# Side-chain substitutions in a minibinder against UPF0235 protein Mhar_0009

## The starting design and its site

The starting design was a helical minibinder of 75 residues that rested its first and third helices against strands and loops of the target, UPF0235 protein Mhar_0009 from Methanotrichaceae. All structures and binding effects described here were model predictions, and experiments might show something different.

Target sequence: MISPEDAREAIDPHPQGVLIRFEVAPGSSRLLVPSGYNPWRKALEAKLTERAERGRANQQLESAVAEIFGIPSHRVQVASGTKSYRKAVIVLGVGPEEAARRLAAGGLPAP

Starting binder sequence: MSKEQLNYLKSKIIEDIDEKKIPEKAFKEFKKKLKTLKSEEAKLDYAYDFYMDNADYGGSSEILKKFLELLESLV

Modelled complex:
């Protein structure tokens, strides 16, 4: 269970919404988004069943996050980065406090 | 600070100990690069990145155990 306070620490404001820090484990046996919180990196954890190749893990993360927020997947974008497991996820049209609440509740499969 | 970070990484490794492995070639490269890093914080950051990037590939649980032992010596 992730607290809203911990989730808030992983969220920065973005001009078009929020930026959420995730650290992902691709190729896992289960899909869990979020699966935890890393207080060292102030990032949410996620376990993905897709592997990293060909952007499949990124697409799975985008879809899982979109489901948490109840929005179309095109409003969620993994920003490019240099590290394979660190993902900055942009979510359009939401504020940081709403994002924190949804991410804390999103440890459950459905709101 | 560094002890908390080490404990966090150890907990992640232990959670996955029966599931994940580390390739021997990757571990040799890790040890070489680790020696070039100057600070405990830099070493721990690199160790975390290495684990997250490499611990799902084929390899040996003995290498994973050696990795964990090496982490103990960083702090």
């Amino acid at each position: 269970m992730i607290s809203p306070e911990d989730a808030r620490e992983a969220i920065d404001p973005h001009p078009q919404g929020v930026l959420i820090r995730f650290e992902v484990a691709p190729g896992s046996s289960r899909l869990l988004v979020p699966s935890g919180y890393n207080p060292w990196r102030k990032a949410l954890e996620a376990k993905l069943t897709e592997r990293a190749e060909r952007g499949r893990a990124n697409q799975q993360l985008e879809s899982a996050v979109a489901e948490i927020f109840g929005i179309p997947s095109h409003r969620v974008q993994v920003a490019s980065g240099t590290k394979s497991y660190r993902k900055a996820v942009i979510v359009l049209g939401v504020g940081p406090e709403e994002a924190a609440r949804r991410l804390a509740a999103g440890g459950l499969p459905a709101p | 600070m560094s002890k908390e970070q080490l404990n966090y990484l150890k907990s992640k490794i232990i959670e996955d100990i029966d599931e994940k492995k580390i390739p021997e070639k990757a571990f040799k490269e890790f040890k070489k690069k680790l020696k070039t890093l100057k600070s405990e914080e830099a070493k721990l950051d690199y160790a975390y990145d290495f684990y997250m990037d490499n611990a799902d590939y084929g390899g040996s649980s003995e290498i994973l155990k050696k990795f964990l032992e090496l982490l103990e010596s960083l702090v």

On binder helix 1, Gln5 lay against target Trp40, Tyr8 touched target Asn38 and Pro39 and hydrogen-bonded to target Glu45, and Lys12 formed a salt bridge with that same glutamate. On helix 3, Asp45 paired with target Arg41, while Tyr48 sat among target Glu23, Asn38, Trp40, Arg41 and Tyr85. Binder Asp49 formed salt bridges with target Arg41, Lys83 and Arg86 and, like binder Met52, leaned on target Tyr85. Binder Asp53 hydrogen-bonded to target Ser84.

Each round was built on and compared with the best design so far, called the reference.

## Helix 1 and the target's Trp40 loop

Round 1 changed glutamine 5 to methionine and tyrosine 8 to histidine, and the modelled interaction became stronger. Met5 stayed against target Trp40, whose indole ring may suit a flexible, nonpolar neighbour. His8 kept the contact with target Asn38 and the hydrogen bond to Glu45, but touched Trp40 instead of Pro39. Binder Glu4 now reached target Pro39, and binder Asp45 gained hydrogen bonds with target Trp40 and Arg41. Neither substitution could be credited alone, and both entered the reference.

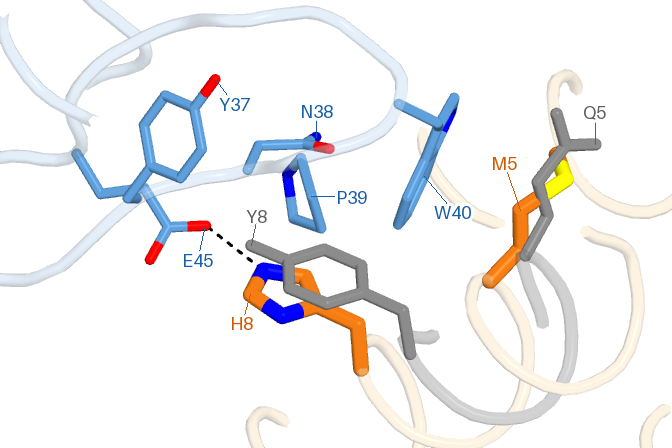
Tyrosine 8 to histidine and glutamine 5 to methionine, with old side chains in gray, new ones in orange, and target Tyr37, Asn38, Pro39, Trp40 and Glu45 in blue. Dashes in these pictures mark polar contacts in a single prediction; a bond that most other predictions lack is treated as absent in the text.

In round 2, glutamate 4 to valine and glutamate 15 to arginine left the modelled interaction about the same. Val4 touched target Pro39 as the glutamate had. The charge reversal at position 15 removed a salt bridge to target Lys47, and the arginine only grazed target Glu45. That bridge therefore seemed dispensable, unless the two effects cancelled. The reference was retained.

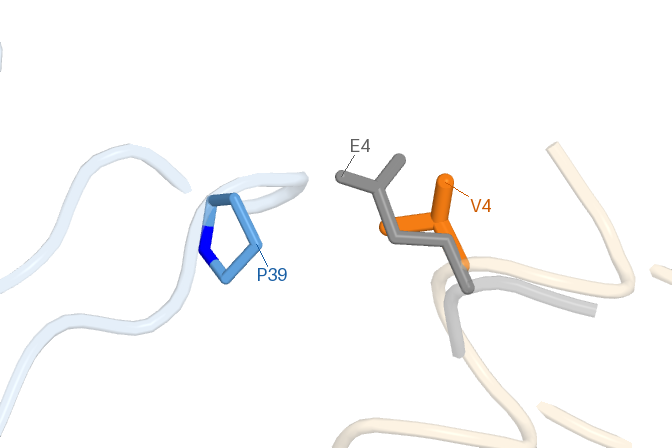
Glutamate 4 to valine, beside target Pro39.

## Helices 1 and 3 around target Trp40, Glu45 and Tyr85

Round 3 combined histidine 8 to leucine with aspartate 49 to isoleucine, and the modelled interaction became far weaker. His8 had hydrogen-bonded to target Glu45, and Asp49 had made polar contacts with target Arg41 and Tyr85. Hydrocarbon side chains can supply none of these, which offered a likely explanation, but the binder could not be placed reliably enough to inspect its new contacts.

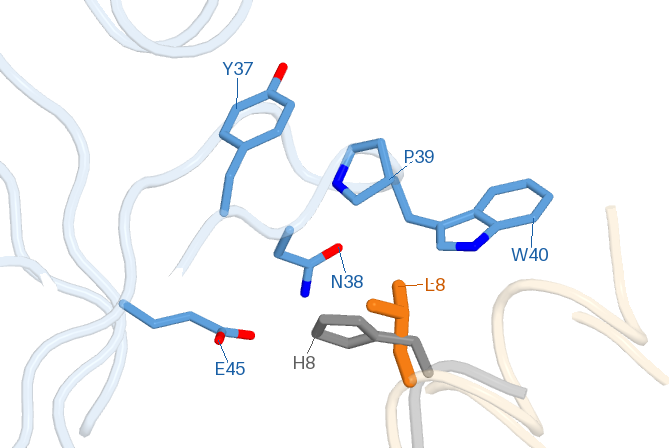
Histidine 8 to leucine, with target Asn38, Trp40 and Glu45.

Changing glutamate 4 to tyrosine and aspartate 45 to leucine in round 4 weakened the modelled interaction. Tyr4 kept the contact with target Pro39 and also reached Trp40. Leu45 rested on target Trp40 but gave up the aspartate's hydrogen bond to it and its polar links to target Arg41, which also lost touch with binder Tyr48. Added nonpolar contact apparently did not repay the loss of a carboxylate beside the arginine.

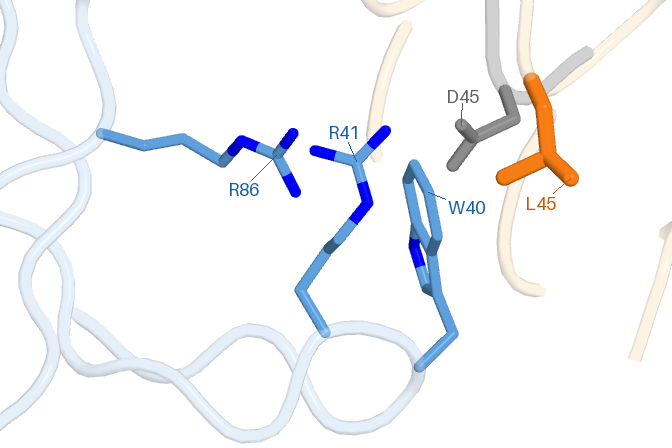
Aspartate 45 to leucine, with target Trp40, Arg41 and Arg86.

Round 5, methionine 5 to tyrosine with aspartate 53 to leucine, gave a weaker modelled interaction. Each position kept its partner in the reference, target Trp40 and Tyr85 respectively. However, binder Glu4 left target Pro39, and target Trp40 lost its hydrogen bond to binder Asp45 and its contact with binder Tyr48. A rigid ring at position 5 may have disturbed the fit around the tryptophan, although the leucine could also have contributed.

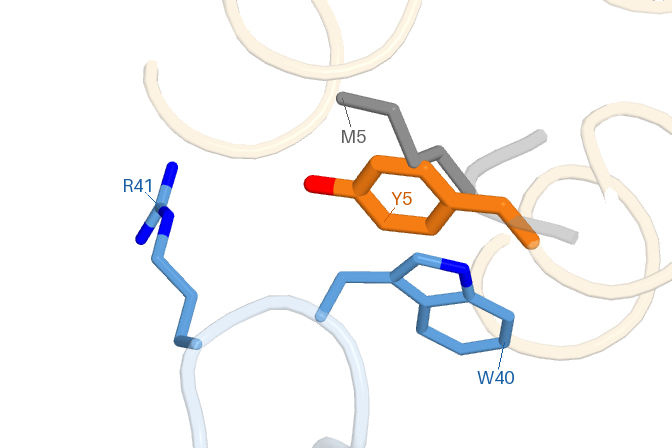
Methionine 5 to tyrosine, beside target Trp40 and Arg41.

With histidine 8 to serine and aspartate 53 to asparagine in round 6, the modelled interaction was much weaker. No dependable binding arrangement emerged. Serine was probably too short to span target Asn38, Trp40 and Glu45 as histidine had. Asparagine preserved the size of the side chain that had touched target Tyr85, though it removed the charge.

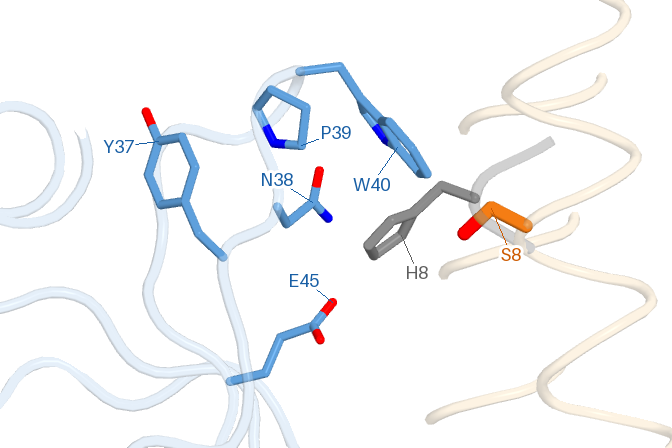
Histidine 8 to serine, with target Tyr37 through Trp40 and Glu45.

Round 7 introduced histidine 8 to glutamine and methionine 52 to tryptophan, which greatly weakened the modelled interaction. The binder's position was too uncertain to define contacts. Glutamine can form hydrogen bonds but lacks the ring that had lain against target Trp40, and tryptophan may have been too bulky where Met52 had met target Tyr85.

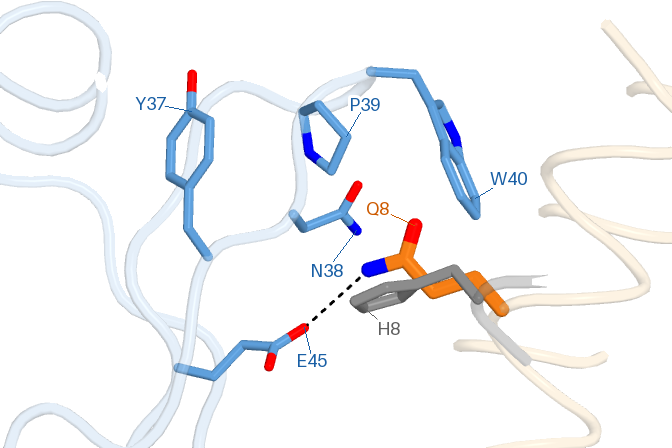
Histidine 8 to glutamine, with target Asn38, Pro39, Trp40 and Glu45.

In round 8, methionine 5 to phenylalanine and lysine 12 to arginine made the modelled interaction weaker. Phe5 still touched target Trp40, and Arg12 kept the salt bridge to target Glu45 while also lying against it. The losses were elsewhere, as binder Glu4, Glu15 and Tyr48 gave up contacts with target Pro39, Lys47 and Glu23, respectively. The larger side chains may have shifted the binder on its site.

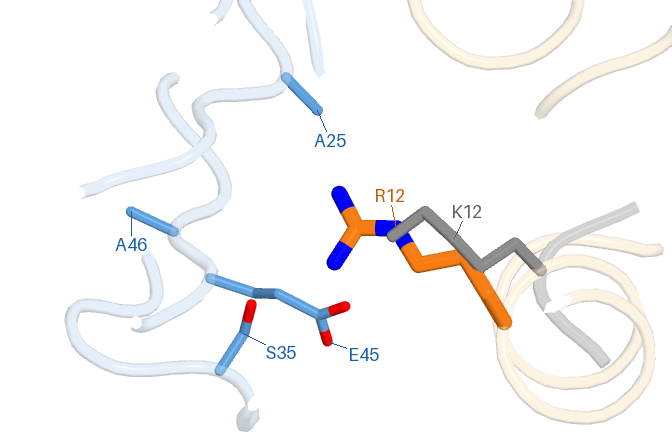
Lysine 12 to arginine, among target Ala25, Ser35, Glu45 and Ala46.

Round 9 paired methionine 5 to phenylalanine with aspartate 45 to tyrosine, and the modelled interaction weakened sharply. The complex had no trustworthy geometry. Because Phe5 had allowed a defined complex in round 8, suspicion fell mainly on position 45, where a large neutral ring replaced the small acid that had engaged target Trp40 and Arg41.

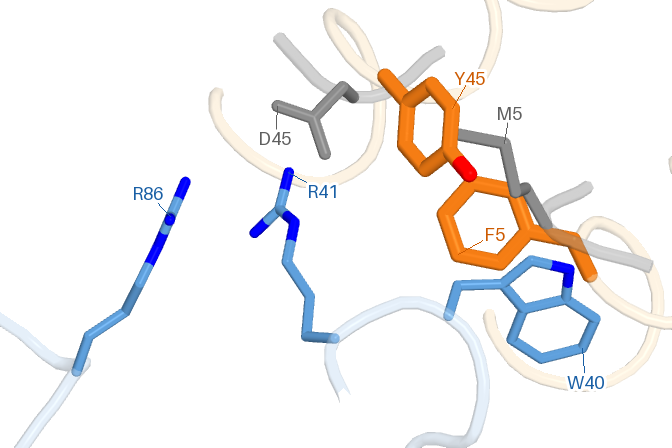
Aspartate 45 to tyrosine and methionine 5 to phenylalanine, with target Trp40, Arg41 and Arg86.

## The target's strands and flanking loops

Substituting glutamate 15 to serine and tyrosine 48 to glutamate in round 10 produced a weaker modelled interaction. Ser15 merely brushed target Lys47, the former salt-bridge partner. Glu48 paired with target Arg41 and hydrogen-bonded to Asn38, but brought negative charge close to target Glu23 and Glu45, both of which had hydrogen-bonded to the tyrosine. Repulsion plausibly outweighed the gains. Binder Met52 picked up target Ala25, while binder Glu4 lost target Pro39 and binder Asp45 lost its hydrogen bond to target Trp40.

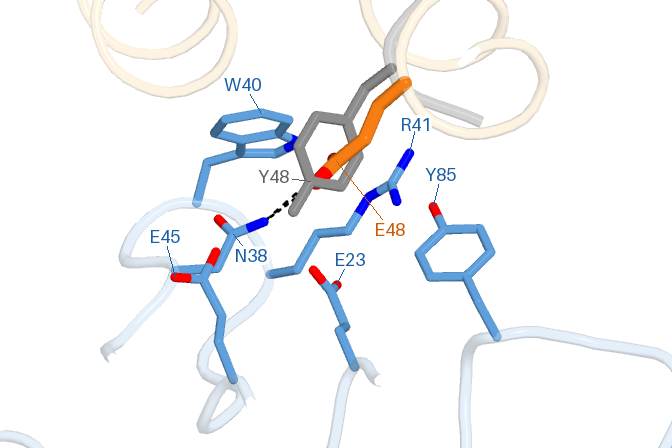
Tyrosine 48 to glutamate, among target Glu23, Asn38, Trp40, Arg41, Glu45 and Tyr85.

Round 11 changed glutamate 4 to aspartate and tyrosine 57 to alanine, with little effect on the modelled interaction. Neither shorter side chain held a lasting contact, so position 4 lost target Pro39 and loop position 57 lost target Arg51. Both contacts appeared to contribute little, and the reference stayed as it was.

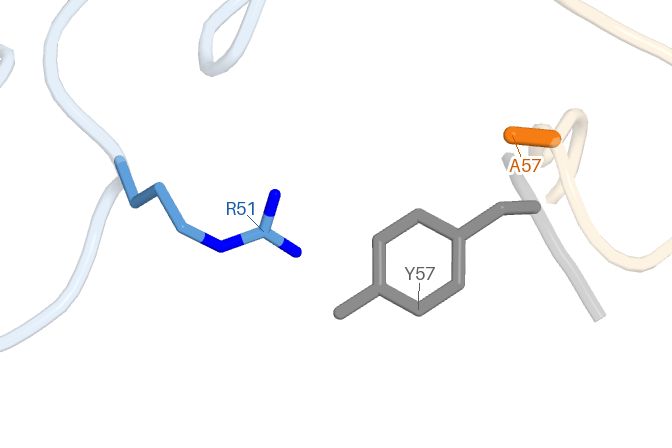
Tyrosine 57 to alanine, beside target Arg51.

After histidine 8 to glutamine and methionine 52 to leucine in round 12, the modelled interaction was far weaker. As in round 7, the binder could not be located with confidence. Leucine was a milder replacement than tryptophan beside target Tyr85, so the repeated result pointed toward the loss of His8, although that substitution was never tested alone.

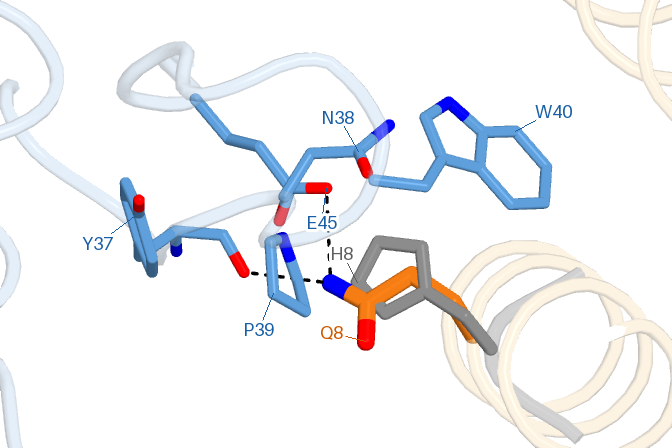
Histidine 8 to glutamine, near target Tyr37 through Trp40 and Glu45.

Round 13 took histidine 8 to tyrosine and aspartate 49 to glutamate, leaving the modelled interaction much weaker. No reliable contacts could be assigned. Tyr8 had been accommodated in the starting design, so the longer acid at position 49 may have fitted poorly against target Arg41 and Tyr85. Alternatively, tyrosine may have been less compatible with binder Met5. The round 1 design remained the reference.

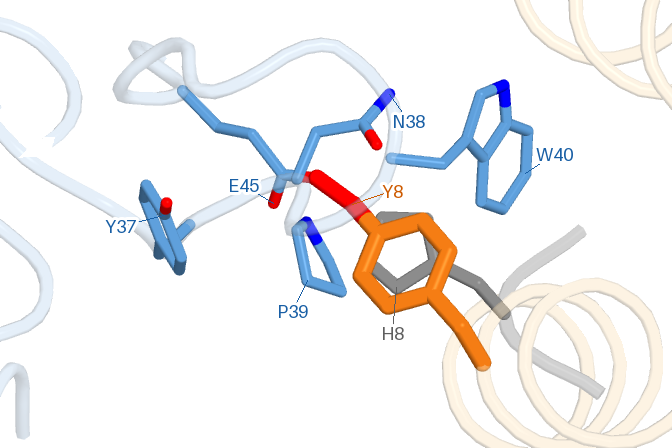
Histidine 8 to tyrosine, with target Asn38, Pro39, Trp40 and Glu45.

In round 14, tyrosine 48 to aspartate and aspartate 53 to lysine strengthened the modelled interaction. Asp48 gave up the tyrosine's hydrogen bonds but stayed against target Trp40 and formed a salt bridge with target Arg41, which binder Asp49 relinquished. It lay near the like charge of target Glu23 but, unlike Glu48 in round 10, was not close to target Glu45, so the shorter acid may have met less repulsion. Lys53 touched target Tyr85 as the aspartate had, and its share of the gain could not be separated. Both substitutions were carried forward.

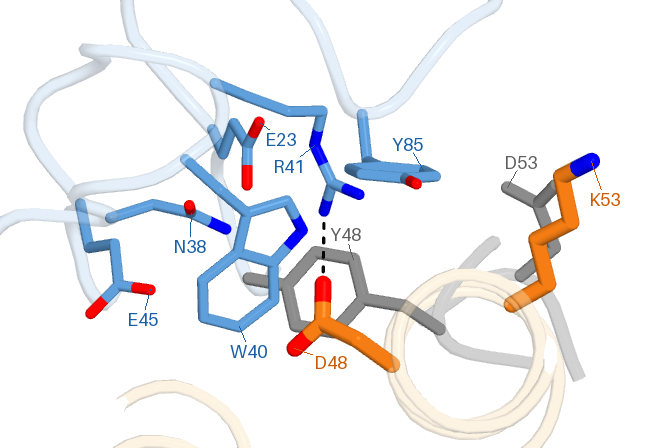
Tyrosine 48 to aspartate and aspartate 53 to lysine, with target Glu23, Trp40, Arg41, Glu45 and Tyr85.

## Binder positions in and around helix 1

Round 15 changed leucine 9 to isoleucine and isoleucine 17 to serine, and the modelled interaction grew stronger. Leu9 had made no persistent contact, whereas Ile9 reached target Trp40, suggesting that its different branching fitted the indole better. Loop position 17 had no lasting target contact before or after, so contacts could not explain any effect it had. Both substitutions joined the reference.

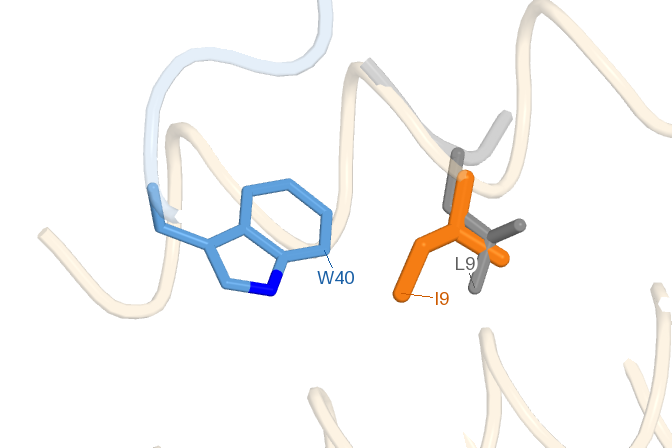
Leucine 9 to isoleucine, beside target Trp40.

In round 16, isoleucine 13 to valine and isoleucine 63 to valine left the modelled interaction essentially unchanged. These positions, on helices 1 and 4, did not consistently touch the target with either side chain, which probably explained why trimming them mattered little. Neither substitution was kept.

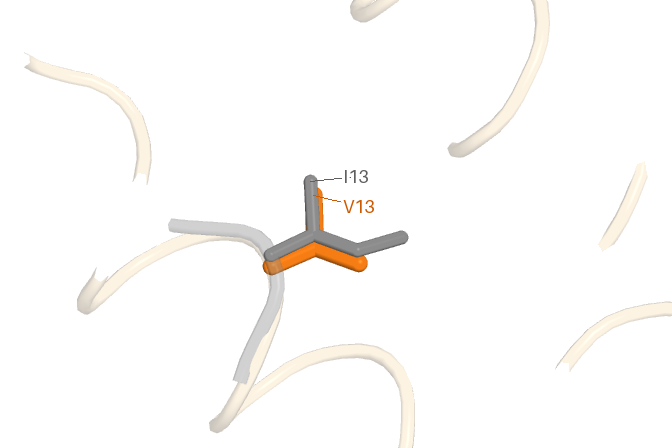
Isoleucine 13 to valine, with no target residue near enough to be drawn.

## The complete interface

The round 15 design was the best overall, with a modelled interaction far stronger than at the start and a confidently predicted interface. Its new residues were Met5, His8, Ile9, Ser17, Asp48 and Lys53.

Final binder sequence: MSKEMLNHIKSKIIEDSDEKKIPEKAFKEFKKKLKTLKSEEAKLDYADDFYMKNADYGGSSEILKKFLELLESLV

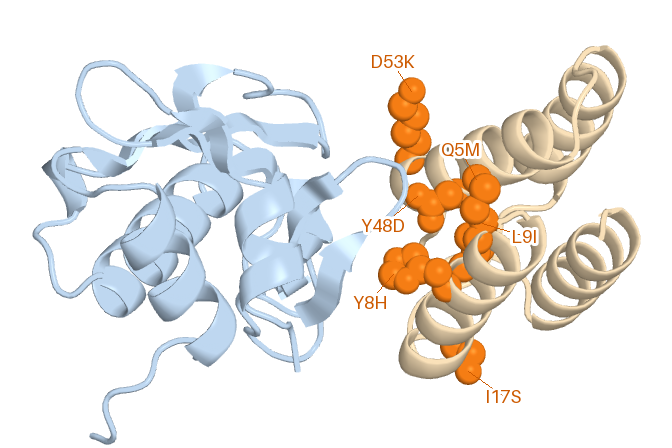
The whole final complex, with the target in pale blue, the binder in pale orange and the side chains that differ from the start as orange spheres.

The predictions favored a binder that surrounded target Trp40 from both helices. On helix 1, this meant nonpolar, non-aromatic side chains at positions 5 and 9, and a histidine at position 8 that could touch the indole while hydrogen-bonding to target Glu45. On helix 3, it meant short acids. Binder Asp45 and Asp48 engaged target Trp40 and Arg41, and binder Asp49 engaged target Tyr85 and Arg86, with Met52 and Lys53 of the binder also resting on that tyrosine.

Complementary charges extended the interface, with binder Lys12 meeting target Glu45, binder Glu15 meeting target Arg30 and Lys47, and binder Asp16 also meeting Lys47. Binder loop residues Glu19, Lys20 and Tyr57 hydrogen-bonded to the target backbone at Ser29, Pro26 and Gly27, respectively. Binder positions 4, 13, 15, 57 and 63 each tolerated at least one substitution.

The predictions disfavored designs that replaced binder His8, put an aromatic ring at position 5, exchanged Asp45 or Asp49 for larger side chains, or carried an acid at position 48 long enough to approach both target Glu23 and Glu45. Because all substitutions were made in pairs, these preferences for individual positions remained inferences.